Mutations in a minibinder against an HTH arsR-type domain-containing protein

The target is an HTH arsR-type domain-containing protein from the DPANN group.

Target sequence: MLAYLEGLVDRKTLAIITALHSKPDQLFHLNSLAQEAKVPVTSTARIIKKLVAKSFAEEIKVGKLSLYKLADNNKNKEIGKLI

Starting binder sequence: SEAEDEVFWYSARVALRLLKIARKNGFSEDQEDEILRIIRRFTARLLRRLAASGEELSREVLMRGFERVLRRVRREARRRFGAAAAEEEEEEED

Backbone model:
Amino acid sequence: MLAYLEGLVDRKTLAIITALHSKPDQLFHLNSLAQEAKVPVTSTARIIKKLVAKSFAEEIKVGKLSLYKLADNNKNKEIGKLI
Amino acid sequence: SEAEDEVFWYSARVALRLLKIARKNGFSEDQEDEILRIIRRFTARLLRRLAASGEELSREVLMRGFERVLRRVRREARRRFGAAAAEEEEEEED
């Protein structure tokens, strides 16, 4: 039985996806992404790691700082049509 | 894995469509959460059926499976909470 069903879509994950799509060219710090999505920073950190791993988001490192943006791919173009 | 990423992507598509309809119809946050739980339940059924069948989790198989999930979740939400908005259905295409 597939144990990863808990990682399927939830409200906080959808909020982060929506925030990334609302400003697709913006680079977000963790805190600014959390503010945009209205999701606690600890949850945002967990979720953005998942989205980067699934190629929904892109992580860009500037020194020790991580910035995040919507990944440019066809899956995100299709999601964007639904938002 | 690639299949897991496709499952996540398709489930996000179903959720975003249904939540947009729910919000347009004035659903509460609790009702939205219930819709998300229903989506997860029907997705689990799909994945269990596919695993049992031994079918390869190709994009086409997942696409067809998630189209069925969308229809079934819409029907279940209608039964529990009343009609979903017709925005996702084009009632007049001409």

All structures and effects described here are computed predictions, and no binding was measured.

Design 1 applies R40N and L57M to the starting binder, the initial baseline. Binder R40 lies against target L8 and hydrogen-bonds to the backbone of target V9, while L57 sits in a loop without steady target contact. Predicted affinity decreases relative to the baseline, and neither mutation is kept. N40 retains the arginine's contacts and M57 adds none. Binder A12 gains target F56 and binder E4 loses target Y4, but these shifts do not clearly explain the decline.

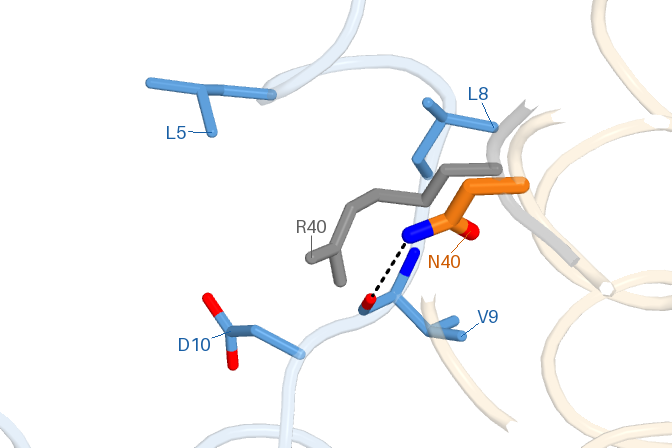
R40N near target L8, V9 and D10, with the old side chain in gray, the new one in orange and target residues in blue. Each close-up shows one of several predicted models, with close polar atoms joined by dashes; a bond that most other predictions lack is treated as absent in the text.

Design 2 combines D5E, W9F and I38L. In the binder's first helix, D5 forms a salt bridge with target K54, and W9 rests against target F56, K75, E78 and I79. I38, in the second helix, has no steady target contact. Modelled binding improves, and this design becomes the baseline. E5 still touches K54 without the salt bridge, F9 keeps the tryptophan's partners, and L38 remains off the interface. A smaller ring seems sufficient at position 9, although no single mutation can be credited.

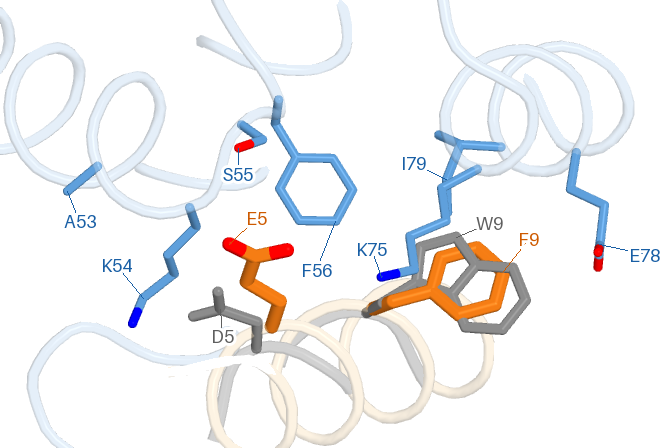
W9F and D5E with target K54, F56, K75, E78 and I79.

Design 3 introduces L16E, E29Q and R48K. Binder L16 meets target L14, I79, L82 and I83, E29 hydrogen-bonds to the backbone of target R11, and R48 grazes target M1. Predicted binding falls far below the baseline. No reliable bound arrangement emerges. The likeliest cause is the charge that L16E places in a hydrophobic patch, though it is not tested alone.

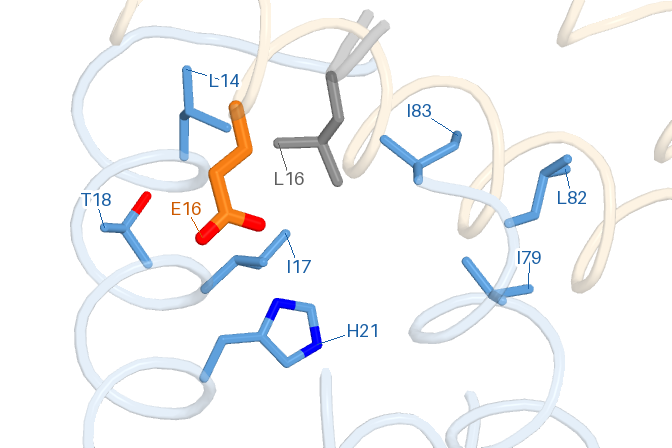
L16E with target L14, I79, L82 and I83.

Design 4 makes D33W, R40F and A44I along the second helix. Binder D33 forms a salt bridge with target R11, R40 contacts target L8, and A44 brushes target L5. Computed binding deteriorates sharply. The model cannot place the binder with confidence, perhaps because a charge pair is lost and bulky hydrophobic groups crowd this face.

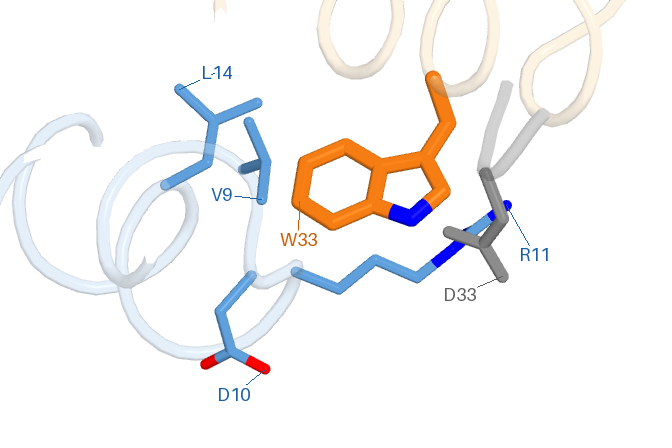
D33W with target D10, R11 and L14.

Design 5 carries M63R, at a position in the binder's third helix with no steady target contact. Predicted affinity roughly matches the baseline, which is retained. R63 also stays clear of the target, which probably explains the small effect, although binder R40 gains a hydrogen bond to the backbone of target L5.

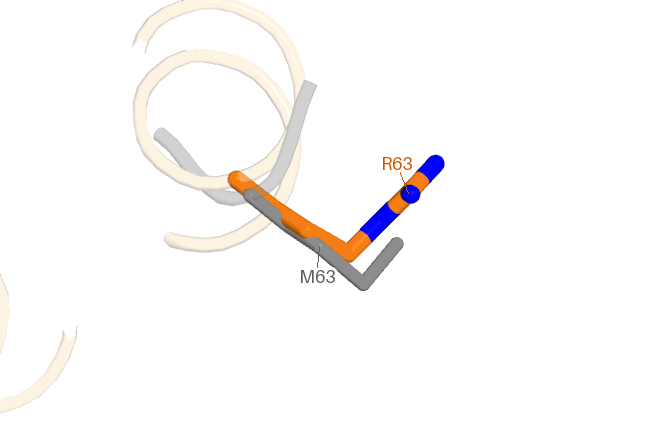
M63R, with no target residue close enough to be drawn.

Design 6 combines A12S, E29R and I39M. Binder A12 lightly contacts target V9 and I79, E29 touches target R11 and bonds to its backbone, and I39 has no steady partner. Modelled binding is essentially unchanged, so the baseline stays. S12 and M39 make only glancing contacts. R29 keeps the backbone hydrogen bond despite bringing a like charge near R11, suggesting that charge matters little at position 29.

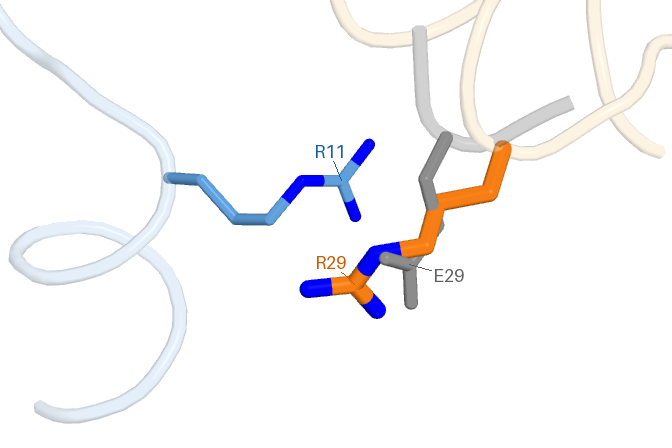
E29R beside target R11.

Design 7 introduces D33G and L36A. Binder D33 pairs with target R11, and L36 lies against target R11 and L14. Predicted binding drops steeply. The complex has no dependable geometry. Removing a salt bridge and a hydrophobic contact together probably weakens the hold around R11, and glycine may also destabilize the helix.

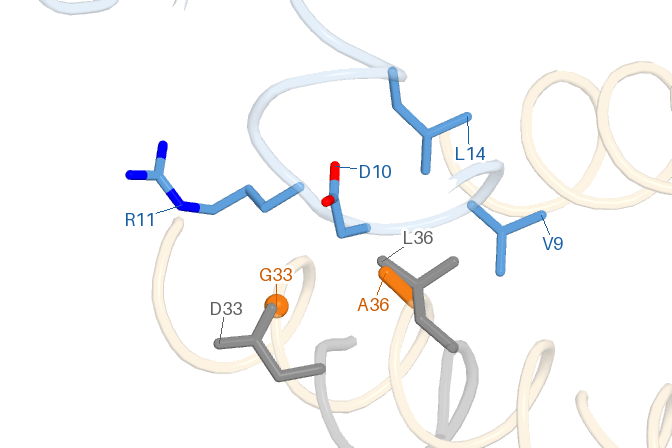
L36A and D33G with target R11 and L14.

Design 8 carries A12I alone, replacing the first-helix alanine that only skims target V9 and I79. Computed binding improves, making this the new baseline. I12 fits against target I17, F56 and I79, while binder L16 loses contact with target L14 and I79. The branched side chain probably fills a hydrophobic space that alanine, and the serine of design 6, leave largely empty.

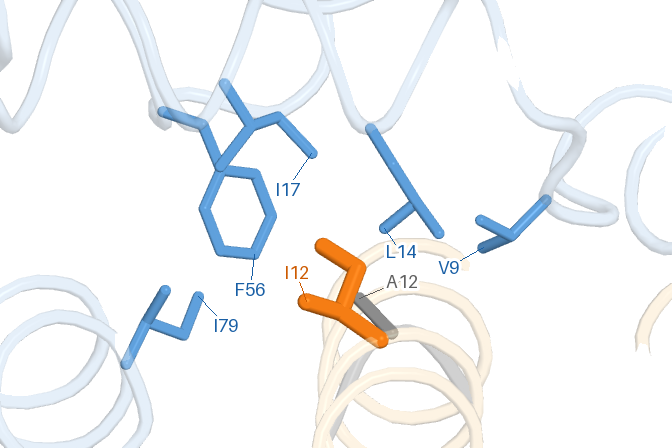
A12I with target I17, F56 and I79.

Design 9 carries K20R, at a first-helix lysine with no steady target contact. Predicted affinity stays level with the baseline, and the mutation is not kept. R20 touches target L82 and hydrogen-bonds to the backbones of target K81 and L82. These bonds at the edge of the site may merely replace bonds to water.

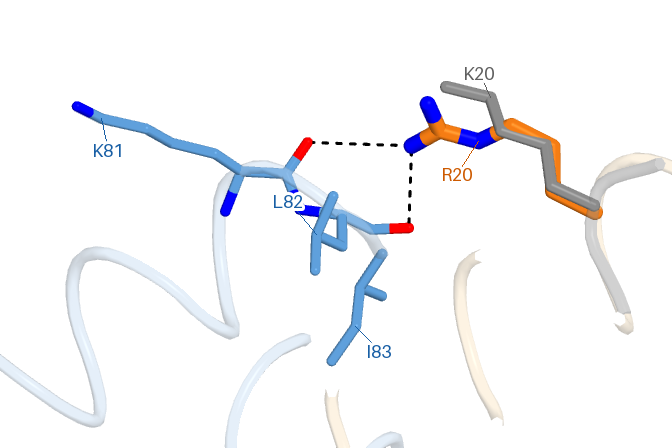
K20R with target K81, L82 and I83.

Design 10 combines F9W, L47F and R48Y. Binder F9 contacts target F56, K75, E78 and I79, L47 meets target M1 and Y4, and R48 meets M1. Modelled binding is severely impaired. W9 keeps its partners and adds a hydrogen bond to the K75 backbone, F47 keeps those of leucine, and Y48 shifts to target L2. The contacts do not explain so large a loss, though the new rings may fit poorly near the target's N-terminus.

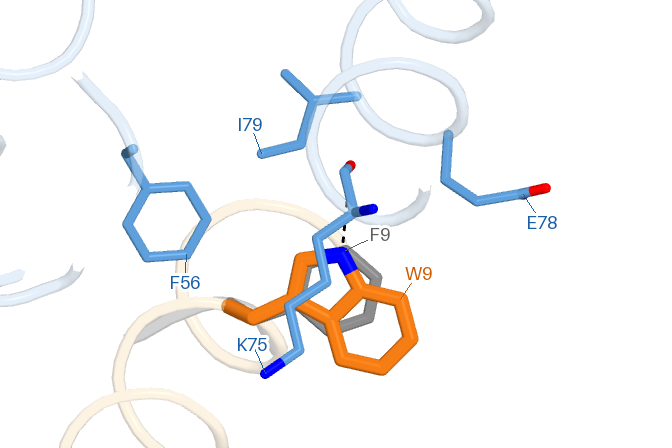
F9W with target F56, K75, E78 and I79.

Design 11 introduces F9V, I12L and E32I. Binder F9 and I12 share target F56 and I79, and E32 forms a salt bridge with target R11. Predicted binding is far below the baseline. The binder's placement becomes uncertain. Losing the ring, reshaping position 12 and removing the charge pair could each contribute.

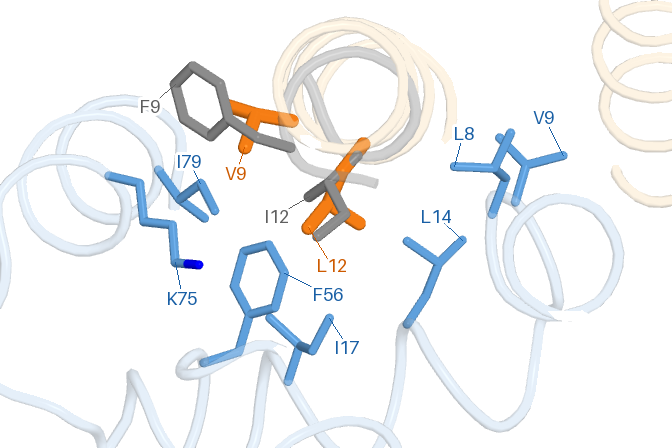
I12L and F9V with target I17, F56, K75 and I79.

Design 12 revisits R40N by itself, where the arginine contacts target L8 and bonds to the backbone of target V9. Computed binding holds steady, and the baseline stands. N40 preserves both interactions, so a short polar side chain appears sufficient. The decline in design 1 may therefore reflect L57M, the pairing or the earlier background.

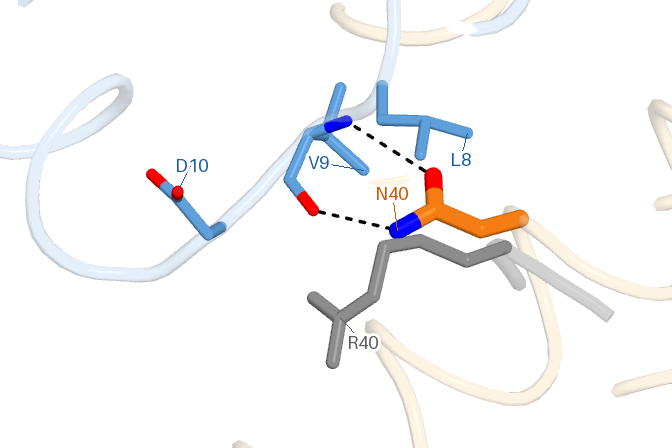
R40N with target L8, V9 and D10.

Design 13 restores starting residues through E5D and F9W. Binder E5 touches target K54, and F9 lies against target F56, K75, E78 and I79. Predicted affinity is about equal to the baseline, which remains. D5 regains the salt bridge, and W9 bonds to the K75 backbone. Either ring seems acceptable, which points to L47F or R48Y in design 10 and leaves the source of the gain in design 2 unresolved.

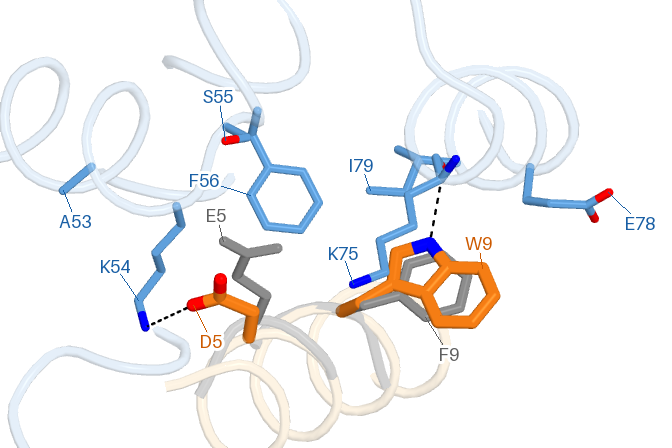
F9W and E5D with target K54, F56, K75 and I79.

Design 14 combines F8V and E29D. Binder F8 spreads across target G7, V9, T13, K50, L51, K54 and F56, and E29 bonds to the backbone of target R11. Modelled binding shows little change, and neither mutation is kept. V8 reaches only target L8, K54 and F56, while D29 adds a salt bridge with R11. The ring may be dispensable, or the new charge pair may offset its loss.

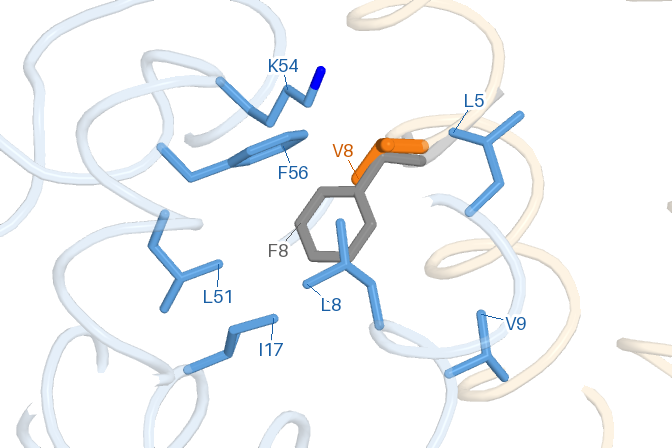
F8V with target L8, L51, K54 and F56.

Design 15 pairs F8M with R40N. Binder F8 covers the broad patch that includes target K50, K54 and F56, and R40 contacts target L8 and the V9 backbone. Predicted binding rises, and this design becomes the baseline. M8 lies against K50, K54 and F56, while N40 touches target G7 and hydrogen-bonds to the L8 and V9 backbones. Binder E4 and E5 gain hydrogen bonds to target Y4 and S55, respectively. Since R40N alone is neutral, the gain probably comes from F8M or the combination, with flexible methionine perhaps letting the helices settle better.

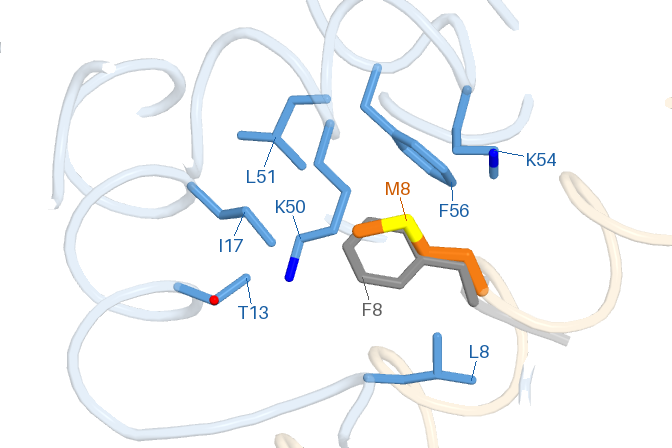
F8M with target K50, L51, K54 and F56.

Design 16 introduces R13K, I39V and E55I. Binder R13 pairs with target E78 and touches target L82, I39 contacts target V9, and loop residue E55 has no steady partner. Computed binding holds near the baseline, which is retained. K13 and V39 preserve their predecessors' contacts and I55 makes none, consistent with conservative changes at the interface.

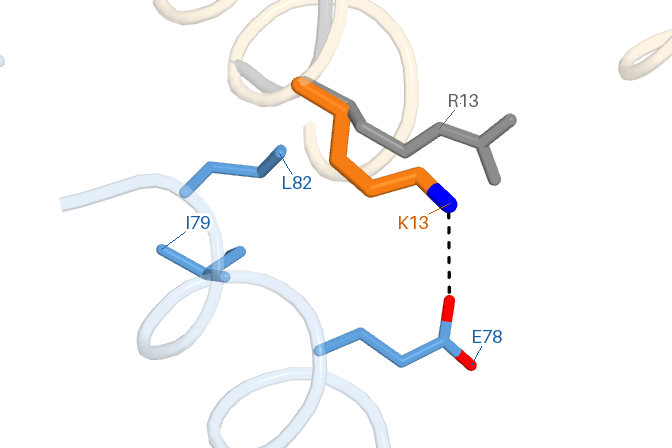
R13K with target E78, I79 and L82.

The best design overall is design 15, carrying D5E, F8M, W9F, A12I, I38L and R40N. Its predicted binding is far better than that of the starting binder, and its interface is modelled with confidence.

Final binder sequence: SEAEEEVMFYSIRVALRLLKIARKNGFSEDQEDEILRLINRFTARLLRRLAASGEELSREVLMRGFERVLRRVRREARRRFGAAAAEEEEEEED

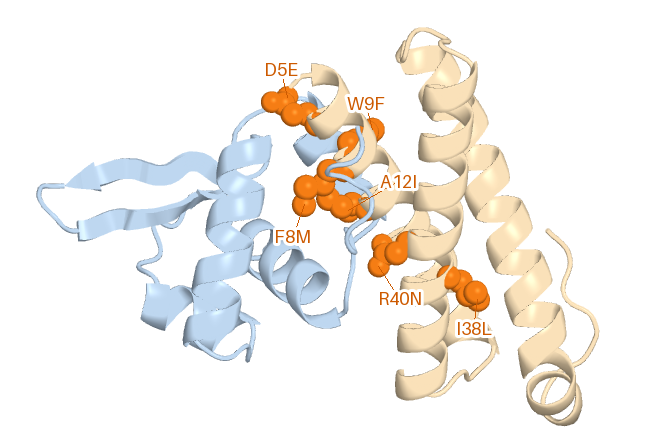
The final complex, with the target in pale blue, the binder in pale orange and side chains that differ from the start as orange spheres.

The predictions favor a hydrophobic face on the binder's first helix, covering target I17, F56, I79, L82 and I83. This means an aromatic ring at binder position 9, leucine at 16 and isoleucine at 12, the only gain traced to a single mutation. Methionine at 8 is favored alongside asparagine at 40, which bonds to the backbone of the target loop at L8 and V9. Around this core, the best design has acidic residues at binder positions 4 to 6 near target K54 and K75, and a basic residue at 13 facing target E78. On the second helix, the predictions favor keeping binder E32 and D33 paired with target R11, and binder L36 against target L14, while position 29 tolerates either charge.

Changes to avoid, each inferred from designs with several mutations, are a charge at binder position 16, a small residue at 9 or 36, loss of the acids at 32 or 33, and bulky hydrophobic or aromatic replacements at 40, 44, 47 and 48. Extra hydrogen bonds at the rim bring no clear predicted benefit on their own.